The binder covers a surface of the cyanobacterial UPF0102 protein Sta7437_0700 formed by one helix and the loops around it, including the C-terminal tail. It is an 87-residue minibinder that meets this surface with its first two helices. All structures are computed, and every statement about binding is a prediction drawn from a modeled interface, not a measurement.

Target sequence: MNKIGELGEKFVAQWLETQGYQLYHHRWRCRWGEIDLIFLEKITSILVFVEVKTRSQKNWDANGLLAINHQKQHKLFLSAELFLAEHPQLINCPCRFDVALVSYQQKIGQANKFIFTLQDYIQAAFDFY

Starting binder: GLTLEEAREKAREFKRRLRRKIKENPKAGKRLLERVGDIIEEVDDLIDKMSEALSSKHPEKYAREIDKYKKRIAKLFKELEKEFEKE

Predicted starting complex, target first:
């Protein structure tokens, strides 16, 4: 569901802000798709592009969630390069691509209320260079 | 194989050249990035077509279309290399 995925992304964004990261964009769109989250790690000045994988706890399969096909990886590379081209003040920042694995379950008796759990956060999940 | 390693090394070199171009001249780098995007989309289409052929009872009927994709991709690579040298 698009709404659940957005809530999962916001959950991860809030967590990253507690970890010393500064949000630049949520759902940055371009020709090749959408980058879920773009953060700057304040201390290191590393620009971090985060892919958020949100799934219900009943359907949880961490190994399947880590499988991101090459076409998606290519689009992520192109999108990140375009972001840098449009934000020249960041062009010299080192870049990192992370994956956040999030599960959710519905709160008992509340149809539109969910509990999100960050199951894993994988730094440097992709290496394009 | 060594051919695969050579292709991977060339791809990495190409990505470094693209980043350098974007840094030096963002507008020119952005145009080159658009051309790279065109090539990747054609490659993705070729992969989809090859998958369709492998699932078909008559894969030989896809040969001409697959060849057209391959030729178009080769042409796009030649044009891209010229644009890199032109700056």
């Amino acid at each position: 569901m698009n709404k659940i995925g957005e809530l999962g992304e916001k959950f991860v964004a809030q967590w990253l802000e507690t970890q010393g990261y500064q949000l630049y964009h949520h759902r940055w769109r371009c020709r090749w798709g959408e980058i879920d989250l773009i953060f700057l790690e304040k201390i290191t000045s590393i620009l971090v592009f985060v892919e958020v994988k949100t799934r219900s706890q009943k359907n949880w399969d961490a190994n399947g969630l880590l499988a991101i096909n090459h076409q998606k990886q290519h689009k992520l590379f192109l999108s990140a390069e375009l972001f840098l081209a449009e934000h020249p003040q960041l062009i010299n920042c080192p870049c990192r691509f992370d994956v956040a694995l999030v599960s959710y379950q519905q709160k008992i008796g509340q149809a539109n209320k969910f509990i999100f759990t960050l199951q894993d956060y994988i730094q440097a999940a992709f290496d394009f260079y | 194989g060594l051919t695969l390693e050579e292709a991977r090394e060339k791809a990495r070199e190409f990505k470094r050249r693209l980043r350098r171009k974007i840094k030096e001249n963002p507008k020119a780098g952005k145009r080159l990035l658009e051309r790279v995007g065109d090539i990747i989309e054609e490659v993705d289409d070729l992969i989809d077509k090859m998958s369709e052929a492998l699932s078909s009872k008559h894969p030989e009927k896809y040969a001409r279309e697959i060849d057209k994709y391959k030729k178009r991709i080769a042409k796009l690579f030649k044009e891209l290399e010229k644009e890199f040298e032109k700056e």

At the outset, binder helix 1 lies against target F77, E81, A85, I91, F128 and Y129. Helix 2 covers target W32, Q71, H74, L78 and L82, and forms salt bridges with R31 and E86.

## Variant 1: D44Y

D44Y outperforms the starting design in silico and becomes the current lead. In binder helix 2, the aspartate touches only target Q71, whereas the tyrosine also packs against H74. The added contact or the removal of a charge may account for the gain.

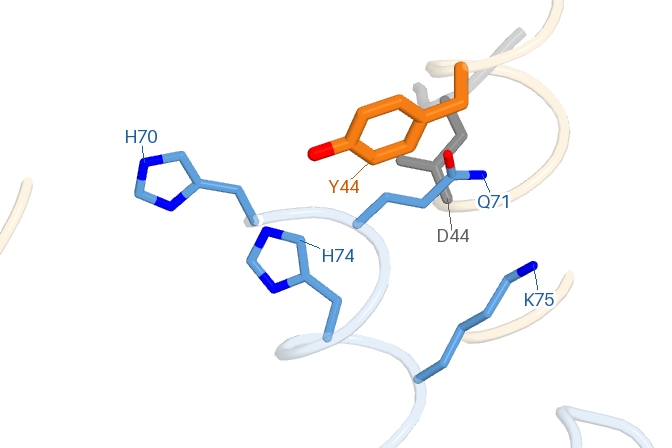
D44Y beside target H70, Q71, H74 and K75, with the old side chain gray, the new one orange and target residues blue. Each close-up shows one of several predicted models, with close polar atoms joined by dashes; the discussion ignores those that don't recur across predictions.

## Variant 2: L33Y

With L33Y, predicted affinity falls sharply. The helix 2 tyrosine keeps the leucine's contacts with target E81 and L82, and adds hydrogen bonds to W32 and the L78 backbone. However, binder E34 loses its bonds to target R31, suggesting that the bulky ring disturbs the fit nearby.

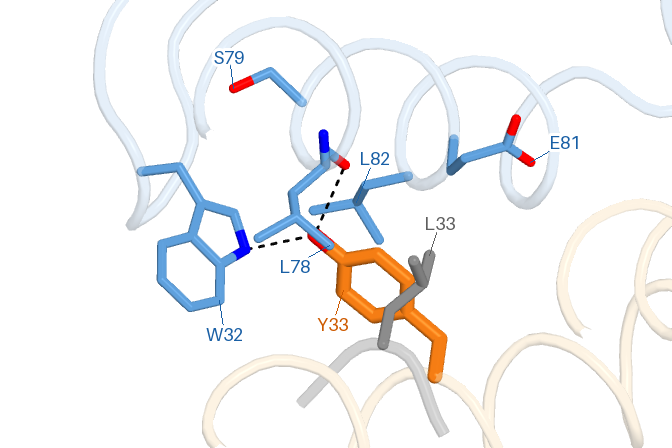
L33Y among target W32, L78, E81 and L82.

## Variant 3: G37I

G37I is predicted to bind more weakly than the current lead. Isoleucine packs against target W32 and L78, which the helix 2 glycine only grazes, but binder V36 loses L78 and binder R19 loses its hydrogen bond to target Y129. A branched side chain may be hard to accommodate here.

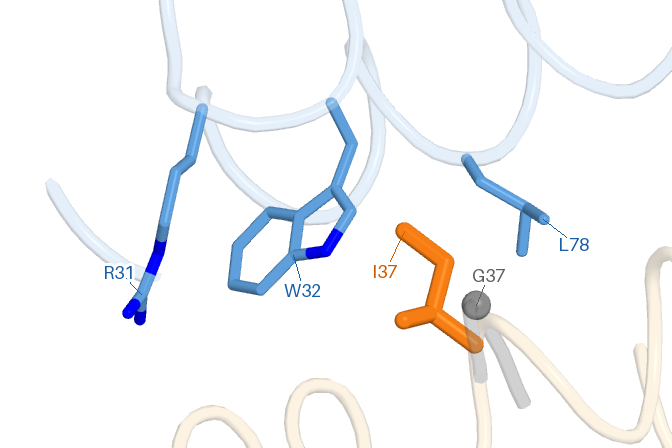
G37I near target R31, W32 and L78.

## Variant 4: R19K

R19K underperforms in silico by a wide margin. Lysine in helix 1 preserves the salt bridge to target E81 and touches Y129, but lacks the arginine's packing on E81 and its hydrogen bond to Y129. Positive charge alone appears insufficient.

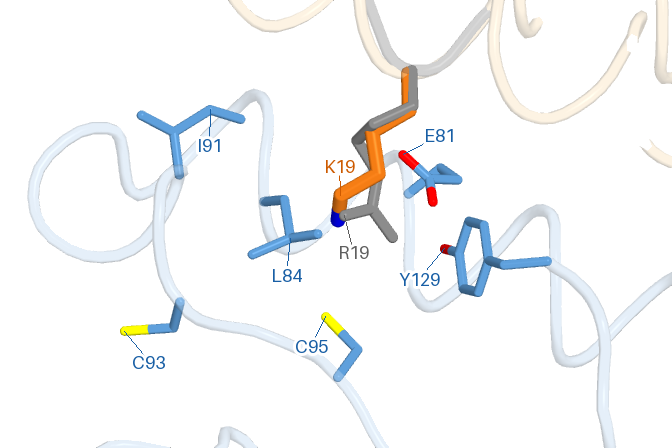
R19K with target E81, L84, I91 and Y129.

## Variant 5: K23G

K23G leaves predicted affinity about level, so the lead stands. Glycine gives up most of this helix 1 position's contact with target I91, while binder R19 and I22 move against that residue and may compensate.

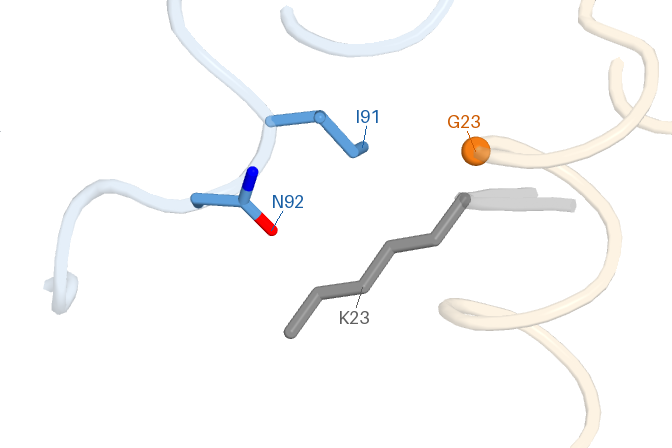
K23G next to target I91 and N92.

## Variant 6: E41Y/Y44I

The pair E41Y/Y44I is expected to hurt binding. In helix 2, position 41 trades a salt bridge with target R31 for packing on H74, and position 44 shifts from Q71 and H74 to H70. Binder D38 also loses its salt bridge to R31. The effects of the two mutations cannot be separated.

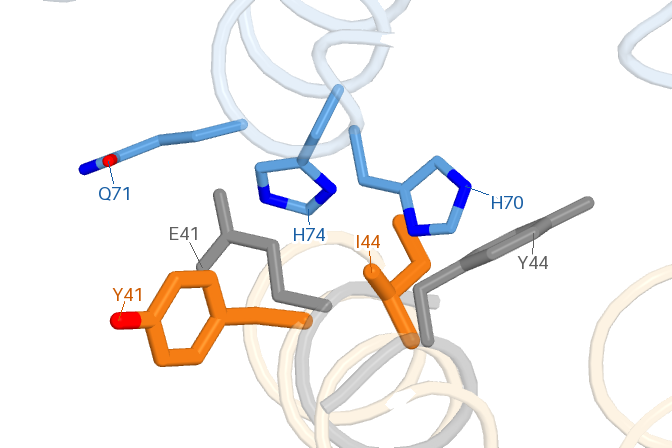
E41Y/Y44I near target H70, Q71 and H74, with the old binder laid onto the new pose.

## Variant 7: G37R

G37R performs about the same as the current lead in silico and is not kept. Arginine packs on target W32 and L78 and hydrogen-bonds to the W32 backbone, though the binder's D38 salt bridge to target R31 disappears. Position 37 can thus hold a long side chain, perhaps because arginine is more flexible than isoleucine.

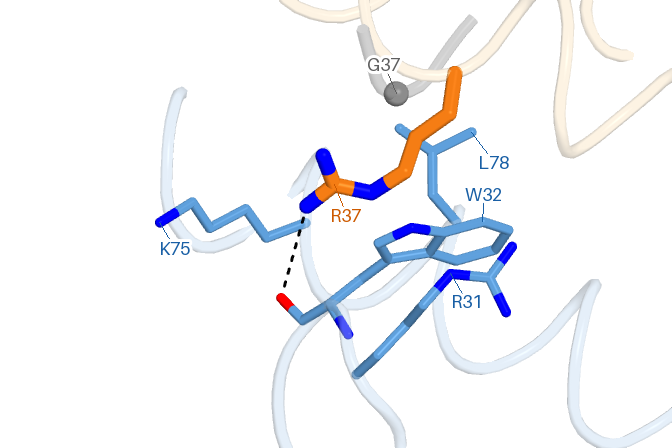
G37R beside target R31, W32, K75 and L78.

## Variant 8: L33V

Predicted affinity holds steady with L33V, and leucine is retained. Valine keeps the contacts with target E81 and L82 and also touches W32 and L78. This largely hydrophobic patch seems to accept a smaller aliphatic group more readily than a tyrosine.

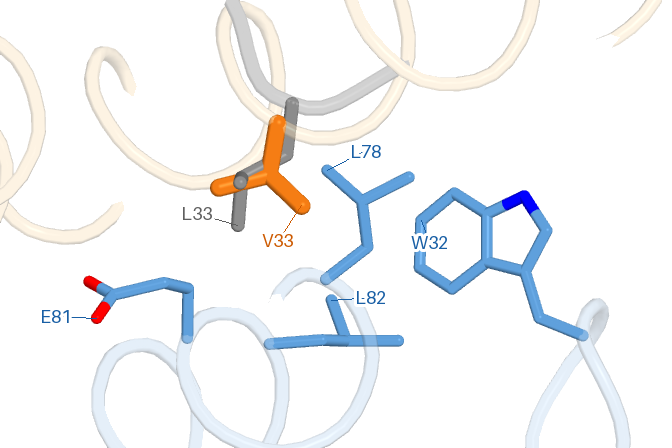
L33V among target W32, L78, E81 and L82.

## Variant 9: K23L

K23L underperforms the current lead in silico. Leucine packs on target I91 just as lysine does, while binder R19 loses its packing on target E81. Since glycine is tolerated here, loss of charge is an unlikely cause, and the contacts offer no firm explanation.

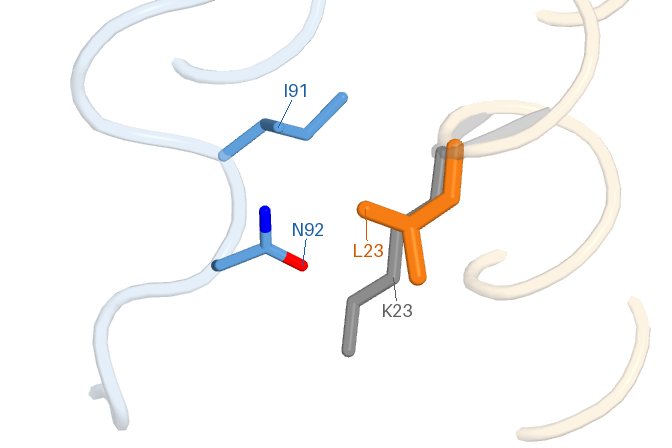
K23L next to target I91 and N92.

## Variant 10: I40V

I40V makes no appreciable difference to predicted binding and is set aside. The shorter helix 2 side chain keeps target L78 but no longer reaches H74, so that particular contact appears dispensable.

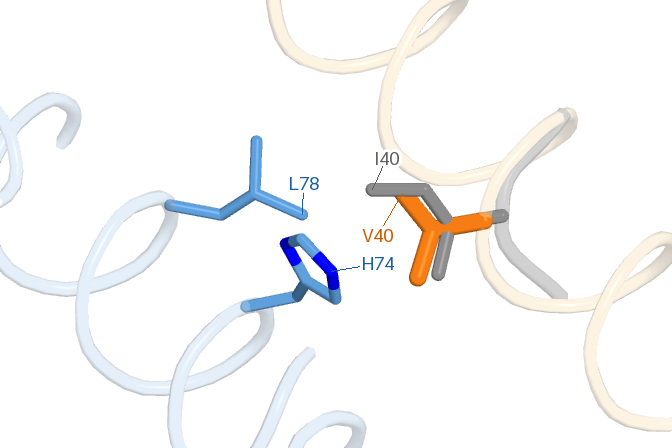
I40V near target H74 and L78.

## Variant 11: K15N

K15N is predicted to bind more tightly and becomes the current lead, alongside D44Y. Asparagine in helix 1 keeps the packing on target F77 and Y129 and replaces packing on F128 with a hydrogen bond to its backbone. Binder R12 and R16 gain contacts with target F128 and Y129, respectively, although helix 2 loses some of its own. The shorter side chain may let helix 1 settle against the target's tail.

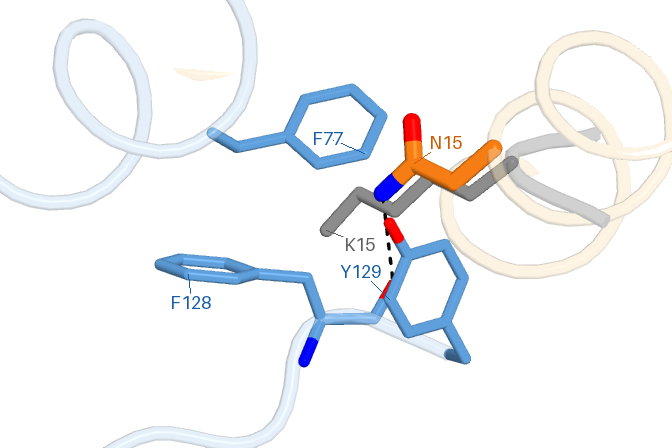
K15N with target F77, F128 and Y129.

## Variant 12: R16F

Predicted affinity falls with R16F. Both side chains pack on target Y129 from helix 1, but the mutation costs the contacts of binder R12 with target F128, L18 with F77, and E41 with H74. The rigid ring may shift the binder slightly.

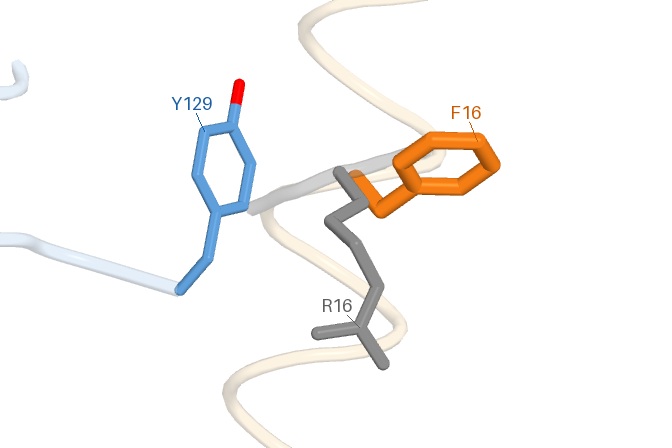
R16F beside target Y129.

## Variant 13: R19H/E41L

R19H/E41L outperforms the current lead in silico, and both mutations are carried forward. Histidine keeps the packing on target E81 and Y129 and hydrogen-bonds to both, while giving up L84. Leucine replaces a salt bridge to target K75 with packing across H74, K75 and L78, plus a backbone hydrogen bond to Q71. Binder R12 also gains a salt bridge to target D127. Either mutation, or both, could be responsible.

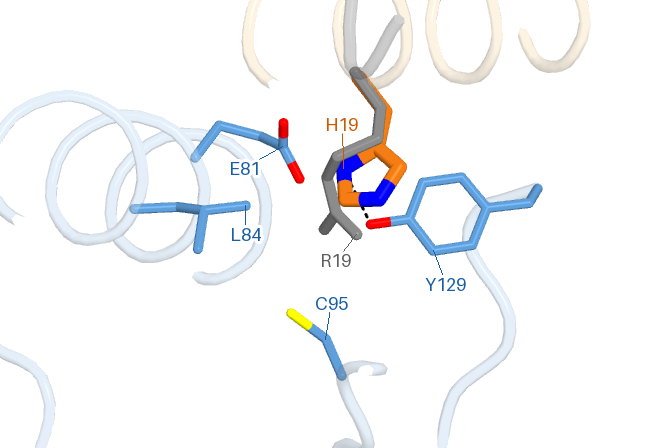
R19H with target E81, L84, C95 and Y129.

## Variant 14: L33Y

On the updated lead, L33Y is predicted to bind far more weakly. Tyrosine matches the leucine's packing and again hydrogen-bonds to target W32 and the L78 backbone. Yet binder R12 loses its bridge to target D127, and binder K23 loses L84 and its hydrogen bond to I91. Crowding at position 33 may displace helix 1.

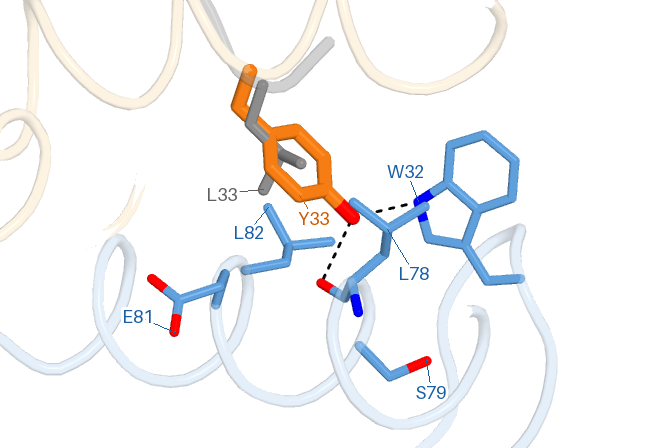
L33Y in the updated lead, among target W32, L78, E81 and L82.

## Variant 15: L33F/D45P

L33F/D45P is expected to hurt binding severely. Phenylalanine touches the same target residues as leucine, and proline packs on target Q71, which the aspartate hardly reaches. Binder R12 and K23 suffer the same losses as with L33Y, consistent with a problem of ring size. Proline may also distort helix 2, so neither mutation can be singled out.

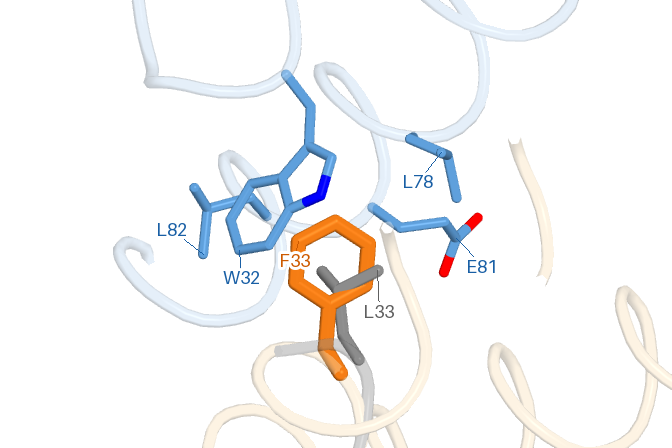
L33F among target W32, L78, E81 and L82.

## Variant 16: L18D

L18D brings a steep fall in predicted affinity. The helix 1 leucine only brushes target F77, L78 and E81, and aspartate makes no stable target contact. Binder N15 loses its hold on target F77 and F128, and binder R12 loses its bridge to D127. A negative charge near hydrophobic residues and target E81 is plausibly unfavorable, and leucine may also support the binder's own fold.

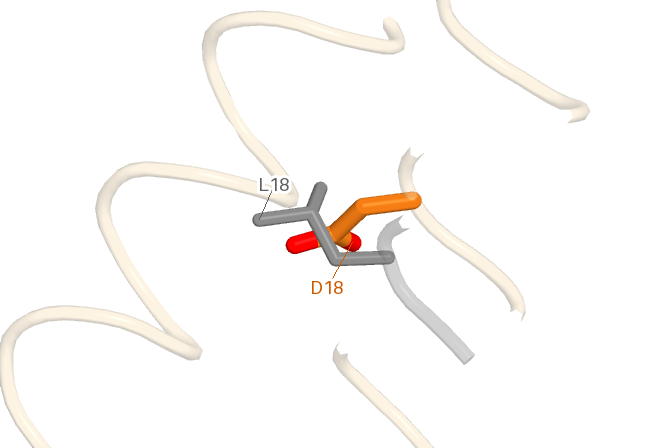
L18D with the old binder laid onto the new pose and no target residue close enough to be drawn.

## Variant 17: E9R/Y44T

E9R/Y44T is on a par with the current lead in silico and is not adopted. Position 9, in helix 1, has no lasting target contact before or after. Threonine at position 44 keeps target H74 and adds H70, hinting that the aromatic ring is not essential.

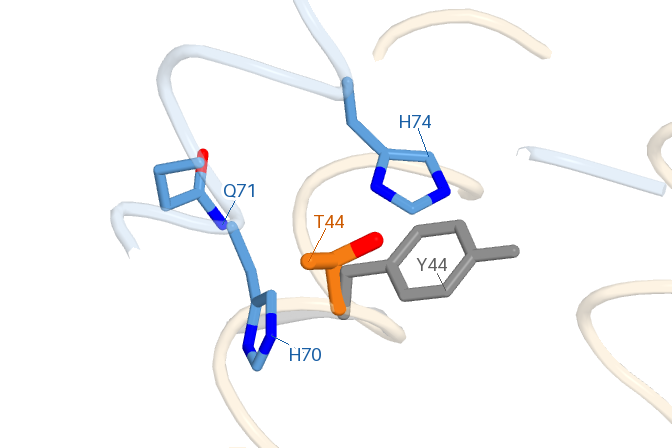
Y44T near target H70, Q71 and H74.

## Variant 18: Y44N

Y44N leaves predicted affinity essentially unchanged, and tyrosine stays. Asparagine packs on target H74 as tyrosine does. The earlier gain over aspartate may therefore reflect a neutral side chain that reaches H74, rather than aromaticity.

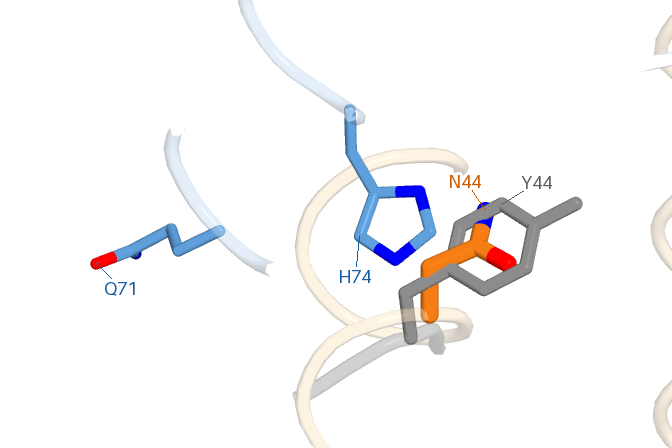
Y44N near target Q71 and H74.

## Final design

The best design is variant 13, which carries K15N/R19H/E41L/D44Y and is predicted to bind far more tightly than the starting binder. Its interface is modeled with confidence.

Final sequence: GLTLEEAREKAREFNRRLHRKIKENPKAGKRLLERVGDIILEVYDLIDKMSEALSSKHPEKYAREIDKYKKRIAKLFKELEKEFEKE

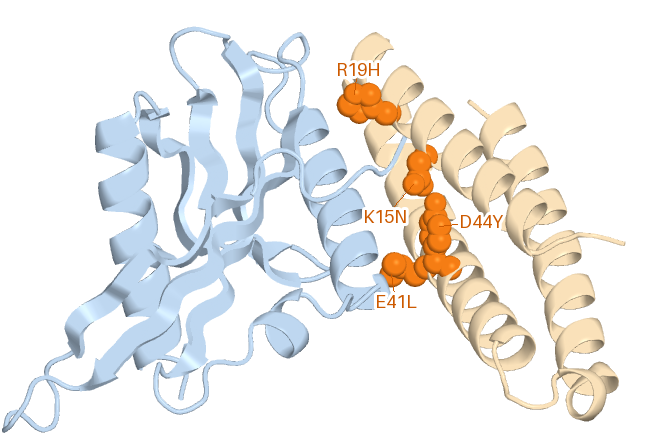
The final complex, with the target pale blue, the binder pale orange and side chains that differ from the start as orange spheres.

## What the predictions favor

On binder helix 1, the predictions favor polar side chains that engage the target's tail. R12 pairs with target D127, N15 bonds to the F128 backbone, R16 packs on Y129, and H19 bridges E81 and Y129, while binder I22 covers target L84 and A85. Lysine at 19, phenylalanine at 16, leucine at 23 and especially aspartate in place of L18 are disfavored.

On helix 2, the predictions favor aliphatic side chains over the target's W32, L78 and L82 patch: leucine or valine at 33, isoleucine or valine at 40, and leucine at 41, the last tested only together with H19. Position 44 suits a neutral residue that reaches target H74. Around this patch, binder E34 and D38 pair with target R31, and binder K30 with target E86. Isoleucine at 37 and aromatic rings at 33 are best avoided, since their added contacts or bulk come with losses elsewhere in the modeled interface.